The binder covers a mostly helical face of a DUF2274 domain-containing protein from an unclassified Mesorhizobium. One helix displays acidic and basic side chains beside nonpolar ones, a second runs nearby, and a loop and the N-terminal stretch border the patch. The binder is an antibody Fv. Every structure and outcome here is a computed prediction, and nothing has been measured at the bench.

The target: MLFPGQVVMSDELEMLTRVCRTACNERDIPLDSPQAQTLASHVLKLFLNGLMGEEELLSAERNRMKRQAHIAA

The starting Fv: VH: EVQLQQSGPELVRPGASMKISCKASGYSFTLHAMNWVKQSHGKNLEWIGLILPIFGLVSYNQKFKGKATLTVDKSSSTAYMELLSLTSEDSAVYYCARLGPSPTPFNALEYWGQGTTLTVSS VL: QAVVTQESALTTSPGETVTLTCRSSTGAITDGNGANWVQEKPDHLFTGLIGGTSNRFPGVPARFSGSLIGDKAALTITGAQTEDEAIYFCALRINNVRVFGGGTKLTVL

A model of the two together, with the target as the first chain:
């Protein structure tokens, strides 16, 4: 789901970066890993579907990770 | 040790295009936005825009839309800025600059490249 | 077309406290403007000092502090040193554009 060269607002781009880094760091996911790419793609998808608040995006990603950890257990 | 190594100085003719590179090392390139800044007359700084390398998402200062194009090559951890239709007004020092490794909510340009001097002369 | 204004030059002496200011043409500066302070030394040696109004980056000496004072952002150097002689730029986020001030040349005599 990549859109190279797609233009977004600078504060939104910075916010997306913070959400992705925070979510990765909380799960010890290396930022250059395939897992980080997958996580970032989910965050971007939520943002493009209208979930535009920083706390809302982070909360949604945290909840997704909790569900995946429960299923894997 | 974060390092941003820019390509060397350029002397170009009006009307040409040129591409400045910024090779990043010492950090995870894909999830740190790379900013570009123009310094005119050794003084005035203007923000050109930023790119988030993981997706190639960009944001431009409106003043530089149509003048600058930002891209990345993730495999080489290199950011690029292409400047089009050069005139003498484009003669300046150009910098890439990046946020520090900590997740601060109000991003600042902690690490700067050494600058690339562009001279546009007839 | 926001304009960010700084003192063009200030002179201080080693050991003294000096405050550099940054003002926005659009109104009072708030934390939402994310005031940044950057130091330029010869030749074109740029280093970030402060982001988010008051957050000092790792490795930046403790004598540097950032704040909001009235309608302005401020960089305070408590106990200035000769190596602090430099040009200091503030930058503000205004309408999704990073806008730099004109820079303050600090002389330490």

Numbering runs sequentially along each chain. Binder residues are marked VH or VL, and unmarked ones are the target's. Initially, CDR-H1 lies against Arg21 and Leu31, CDR-H2 spans both helices and pairs with the backbone from Gly5 to Val8, and CDR-L3 meets Met9 to Asp11 and Glu14. Each round modifies the reference, meaning the best design so far, which begins as this Fv.

Following VH F29Q and VL V97I in round one, predicted binding is reduced. Neither VH Phe29 nor VL Val97 touches the target steadily, and the variant cannot be placed on it reliably. The contacts offer no explanation, though the original residues may support their loops from within. Both changes are dropped.

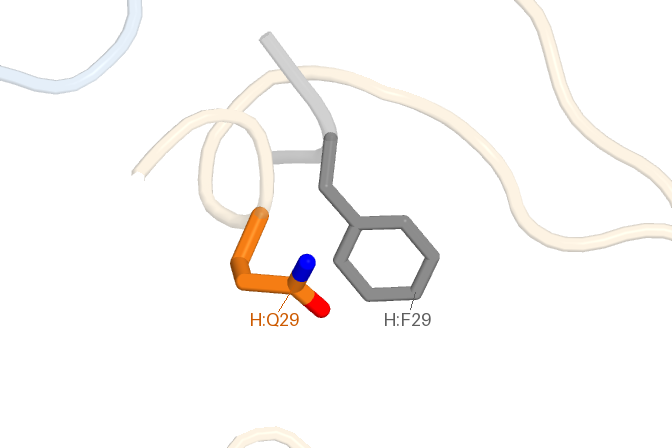
VH F29Q has no target residue near enough to draw; in all close-ups the old side chain is gray, the new one orange and the target's residues blue. Dashes in these pictures mark polar contacts in a single prediction; the text counts only contacts that most of the models share.

After VH S28A and A33P in round two, the Fv is predicted to hold the target more tightly than the reference does. VH Ser28 rests on Leu31, and alanine reaches Asp32 as well. VH Ala33 only grazes Leu13, whereas proline sits against Leu13 and Thr17. VL Asn96 gains a hydrogen bond to the Ser10 backbone, while VH Trp47 leaves Ser10. The proline ring plausibly fills space and stiffens the loop, but the credit cannot be divided. This pair becomes the reference.

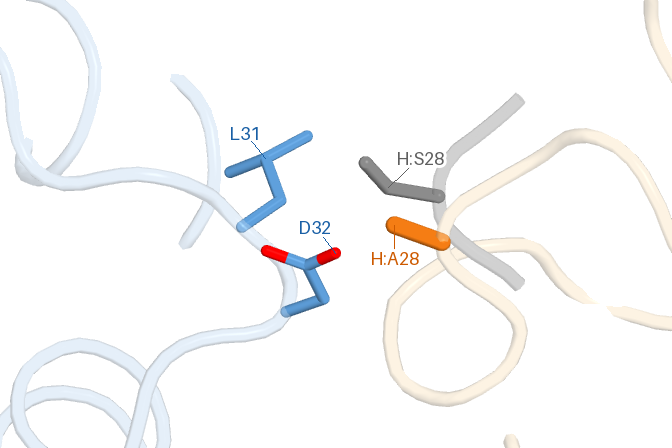
VH S28A beside the target's Leu31 and Asp32.

The predicted affinity conferred by VH L31R, VH G56L and VL R93A in round three trails far behind that of the reference. No dependable pose emerges. In the reference, VH Leu31 meets the target's Leu31 and bonds through its backbone to Arg21, VH Gly56 pairs with the Gly5 backbone, and VL Arg93 forms a salt bridge with Glu14. Positive charge near Arg21, crowding at the glycine or the missing bridge could each be responsible, and none of the changes is kept.

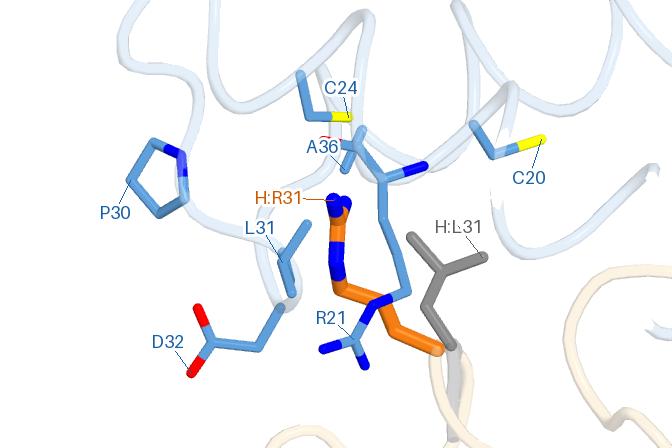
VH L31R, laid onto the earlier design's pose, near the target's Cys20, Arg21, Leu31 and Asp32.

Following VH S59V alone in round four, predicted binding is sharply reduced, again without a trustworthy pose. VH Ser59 nestles against Ser10 and hydrogen-bonds to the backbone of Val8 and Ser10. Valine has no hydroxyl and is bulkier, so it probably leaves those backbone groups unsatisfied in a tight space. Serine stays.

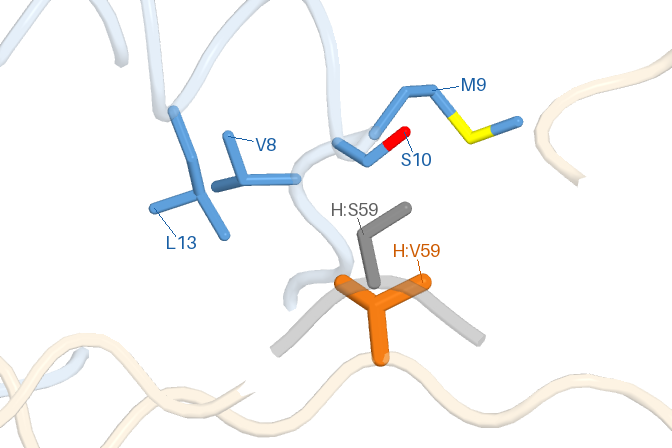
VH S59V beside the target's Val8, Met9, Ser10 and Leu13.

After VH V58A in round five, the modelled grip on the target is tighter than the reference's. VH Val58 lies against Gly5 and Val7 and pairs with the backbone of Gln6 and Val8, while alanine merely brushes Val8 and Leu13. VH Gly56 and Tyr60 also let go of the N-terminal stretch. In exchange, VH Trp47 returns to Ser10, VH Phe55 trades Ser41 for Leu16, and VL Arg93 adds a salt bridge to Asp11. Releasing the N-terminal stretch apparently lets the Fv settle better on the helices. The alanine is carried forward.

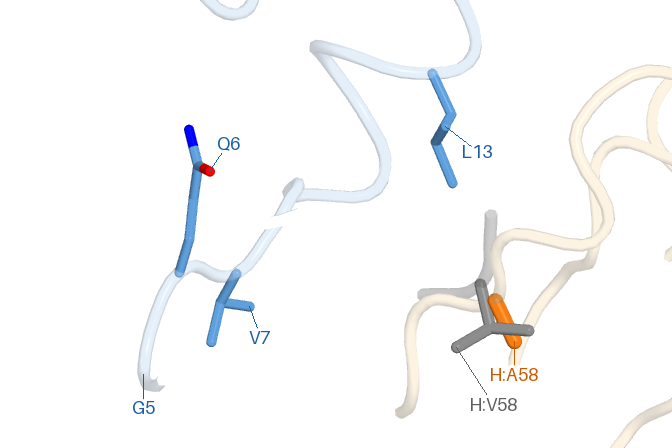
VH V58A beside the target's Gly5, Gln6, Val7 and Leu13.

The computed affinity conferred by VH I54V, VH P101L and VL R93K in round six exceeds that of the reference. VH Val54 keeps the isoleucine's contacts with Gln37 and Ala40. VH Leu101 reaches Glu14 and Thr17, where proline makes no lasting contact, and the neighboring VH Ser102 now bonds through its backbone to Glu14 and Arg18. VL Lys93 retains the arginine's salt bridges to Asp11 and Glu14 and adds a hydrogen bond to Ser10, whose backbone also bonds to VL Asn96. A better-seated CDR-H3 and a well-placed charge may both contribute. All three changes enter the reference.

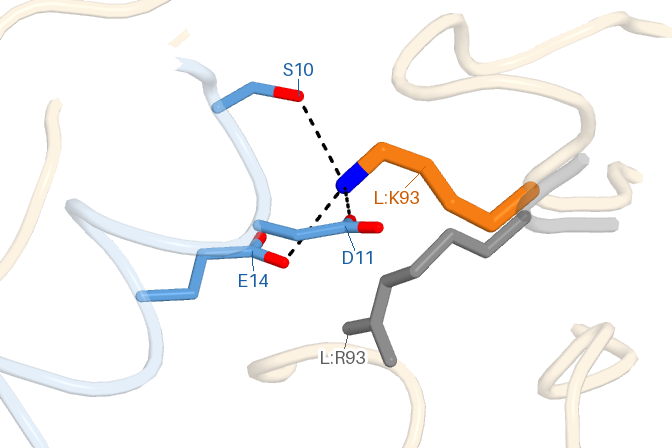
VL R93K with the target's Ser10, Asp11 and Glu14.

Following VH L31F in round seven, predicted binding is weakened. VH Leu31 by now touches Cys20 as well as the target's Leu31. Phenylalanine keeps both, along with the backbone bond to Arg21, and extends to Ala36 and Ala40. However, VH Ala28 loses Asp32, VH Val54 loses Ala40, and VH Ser102 loses its bond to Glu14. The ring seems to gain its contacts by displacing its neighbors, and leucine is retained.

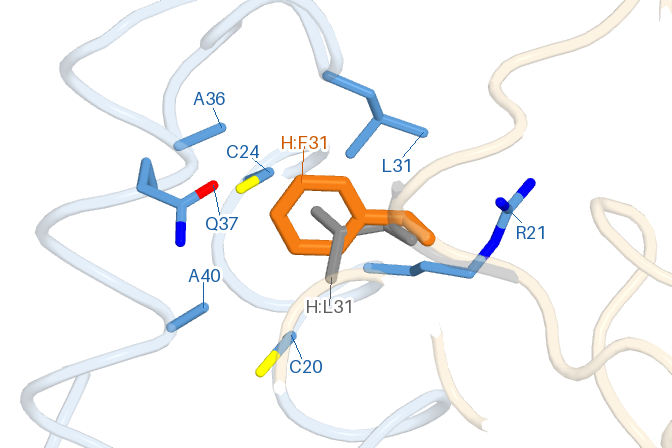
VH L31F among the target's Cys20, Arg21, Leu31, Ala36 and Ala40.

After VH A28Y and L57N in round eight, the Fv is expected to hold on far more loosely than the reference. VH Tyr28 meets the same Leu31 and Asp32 as alanine. VH Leu57 sits against Leu2 and Leu13, whereas asparagine only skims Gln6, Val8 and Leu13. A polar amide in this greasy spot is the likelier culprit, although the tyrosine cannot be cleared. Neither is kept.

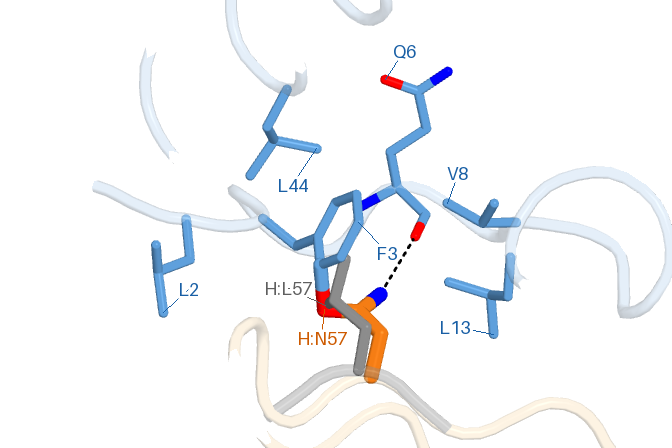
VH L57N near the target's Leu2, Gln6, Val8 and Leu13.

The predicted affinity conferred by VH T30N and L31V in round nine falls well short of the reference's. VH Thr30 grazes Leu31 and Gln37, and asparagine grazes only Gln37. VH Val31 keeps the Arg21 bond and the target's Leu31 but no longer reaches Cys20, and VH Ser102 again loses its bond to Glu14. Valine may be too short for this hollow, though it is not tested alone. The reference stands.

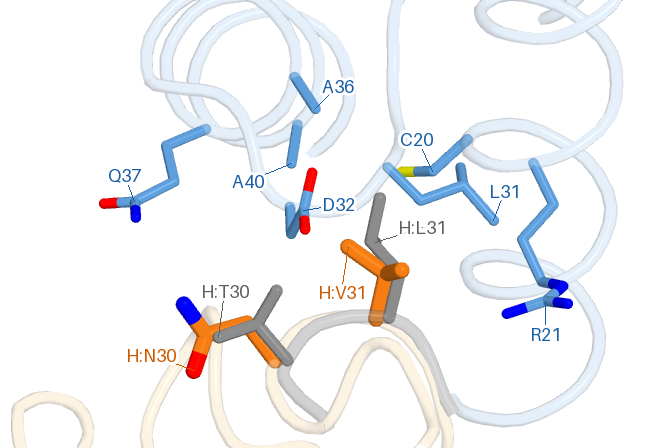
VH L31V and T30N near the target's Cys20, Arg21, Leu31 and Gln37.

Following VH T30S in round ten, predicted binding is essentially unaltered. The threonine's faint contacts with Leu31 and Gln37 disappear with serine, which suggests that they contribute little. With no clear gain, threonine remains.

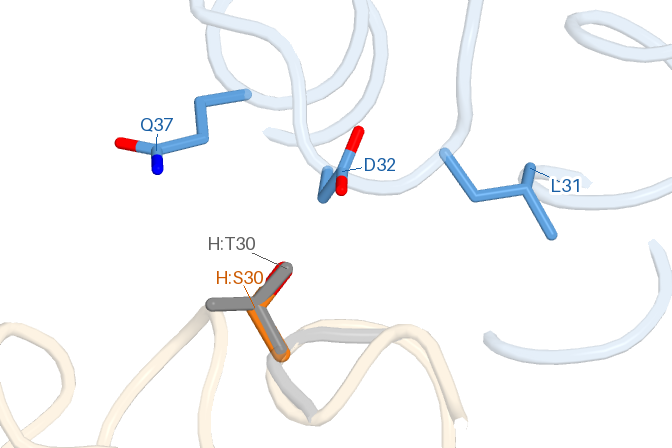
VH T30S near the target's Leu31, Asp32 and Gln37.

After VH T30Y, VH S102A and VL N96F in round eleven, the modelled hold is looser than the reference's. VH Tyr30 makes firmer contact with Gln37, but VH Ala102 lacks the serine's bonds to Glu14 and Arg18. Those come from the binder's backbone, so the loop has presumably shifted. VL Phe96 still covers Met9 and Asp11 and keeps its own backbone bond to Ser10, but cannot replace the asparagine's bonds to the backbone of Ser10 and Asp11. Either polar loss could matter, and the set is discarded.

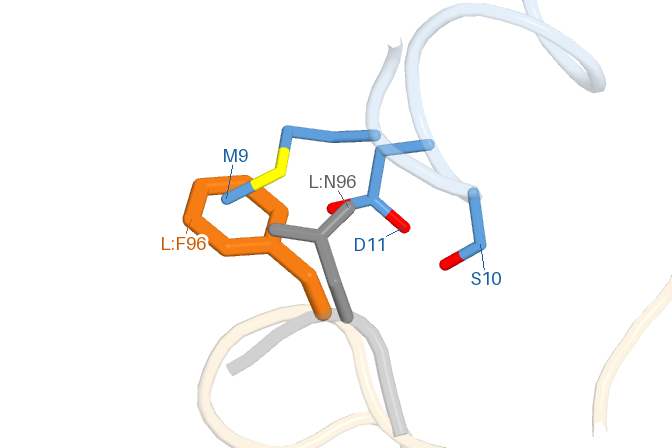
VL N96F against the target's Met9, Ser10 and Asp11.

The computed affinity conferred by VH L31F, H32Y and N107L in round twelve lies far below that of the reference. VH Phe31 again spreads to Ala36 and Ala40 and adds a backbone bond to Thr17. VH Tyr32 leans on Arg21, which histidine only brushes, and VH position 107 has no stable contact with either side chain. VH Leu52 gains Thr17, and VL Arg98 gains Ser10 and Asp11, but VH Ala28 loses Asp32, VH Val54 loses Ala40 and VH Leu101 loses Glu14. Adjacent large rings may crowd CDR-H1, though the contacts hardly explain so steep a fall. The reference is unchanged.

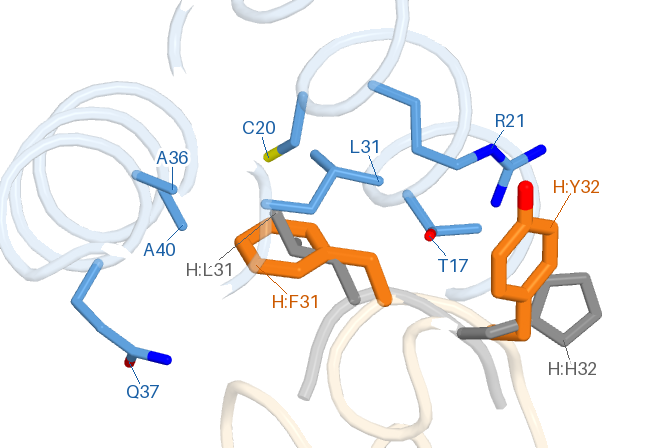
VH L31F and H32Y near the target's Thr17, Cys20, Arg21, Leu31 and Ala40.

Following VH L31F and S102L in round thirteen, predicted binding is reduced. The phenylalanine once more reaches Ala36 and Ala40 while VH Ala28 and Val54 lose Asp32 and Ala40. VH Leu102 lacks the serine's bonds to Glu14 and Arg18, and VH Leu50 leaves Glu14. Elsewhere in CDR-H3, VH Leu99 picks up Glu14, VH Leu101 meets Arg21 and VH Pro105 bonds to Arg18. Since phenylalanine is unfavorable by itself, the leucine's share is unclear. Both are dropped.

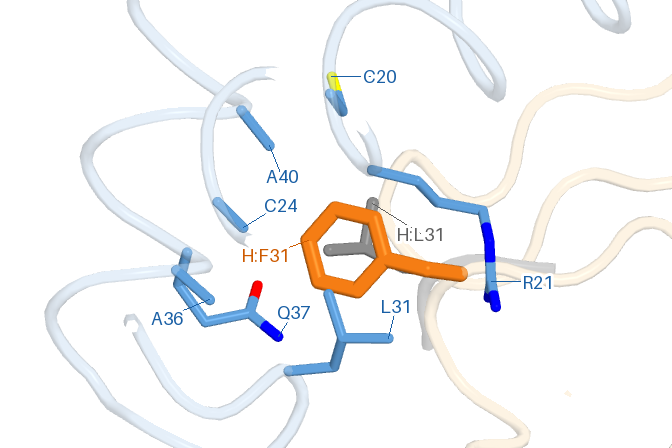
VH L31F with the target's Cys20, Arg21, Cys24, Leu31, Ala36 and Ala40.

After VH N107L alone in round fourteen, the Fv is predicted to hold on about as tightly as the reference. Asparagine has no steady partner, while leucine lies against Arg18 and Arg21. Touching these flexible, charged side chains appears to earn little, and asparagine stays.

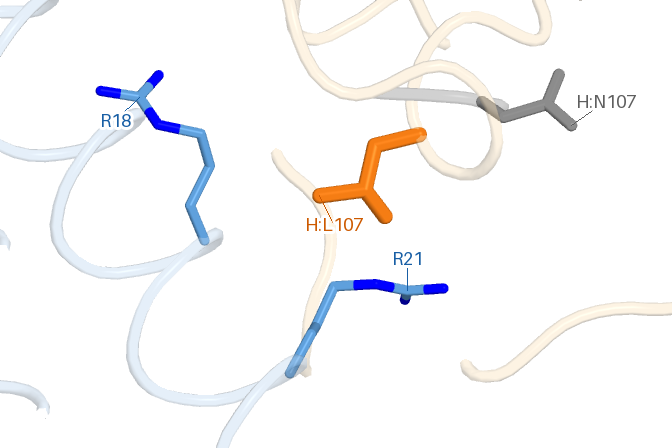
VH N107L beside the target's Arg18 and Arg21.

The predicted affinity conferred by VH L31V, VH F55W and VL K93H in round fifteen trails the reference's by a wide margin. VH Val31 keeps only the backbone bond to Arg21. VH Trp55 adds Leu13, Cys20 and a bond to the Ala40 backbone to the phenylalanine's contacts with Leu16, Ala40 and Leu44, but VH Leu52 loses Leu13. VL His93 touches and hydrogen-bonds to Asp11 but, being shorter and mostly neutral, gives up the lysine's salt bridges and its bond to Ser10. VL Asn96 also loses its bond to the Ser10 backbone. These losses plausibly outweigh anything tryptophan offers, and the changes are set aside.

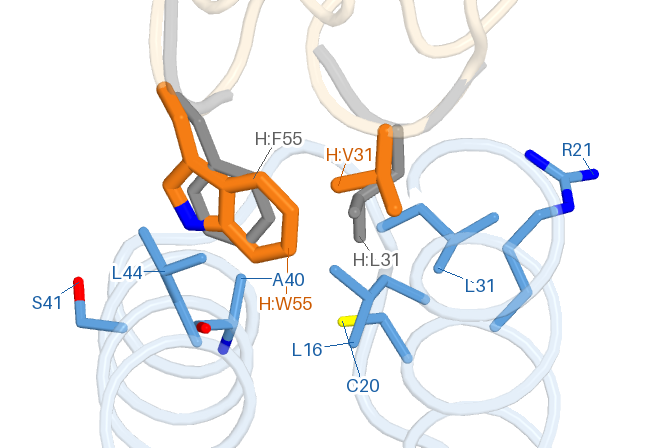
VH F55W and L31V near the target's Leu16, Cys20, Arg21, Leu31, Ala40 and Leu44.

The best design is therefore the one from round six, carrying VH S28A, A33P, I54V, V58A and P101L with VL R93K. Its predicted binding is far better than the starting Fv's, and its interface is modelled with confidence.

Its sequence: VH: EVQLQQSGPELVRPGASMKISCKASGYAFTLHPMNWVKQSHGKNLEWIGLILPVFGLASYNQKFKGKATLTVDKSSSTAYMELLSLTSEDSAVYYCARLGLSPTPFNALEYWGQGTTLTVSS VL: QAVVTQESALTTSPGETVTLTCRSSTGAITDGNGANWVQEKPDHLFTGLIGGTSNRFPGVPARFSGSLIGDKAALTITGAQTEDEAIYFCALKINNVRVFGGGTKLTVL

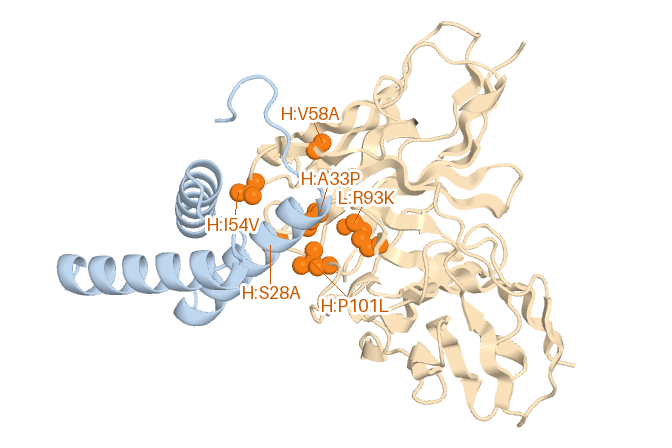
The final complex, with the target pale blue, the binder pale orange and side chains that differ from the start shown as orange spheres.

For this target, the predictions favor well-fitted nonpolar side chains around a polar anchor. The anchor is Ser10, Asp11 and Glu14, served by a small hydroxyl at VH 59, an amide at VL 96 and a long positive side chain at VL 93. The nonpolar surface takes leucine at VH 31 against Cys20 and Leu31, phenylalanine at VH 55 against Leu16, Ala40 and Leu44, and leucines at VH 50, 52 and 57 around Leu13. VH Pro33 and Leu101 cover Thr17, while VH Ser102 presents its backbone to Glu14 and Arg18. Alanine at VH 58 is preferred to valine, even at the cost of backbone pairing.

The clearest things to avoid are valine at VH 59 and phenylalanine at VH 31. Evidence from combined changes also cautions against shortening or charging VH 31, making VH 57 polar, replacing VH Ser102 or VL Asn96, and removing the charge at VL 93. Extra contact is favored only selectively: it brings no predicted gain at VH 107, and a larger side chain can cost its neighbors their hold.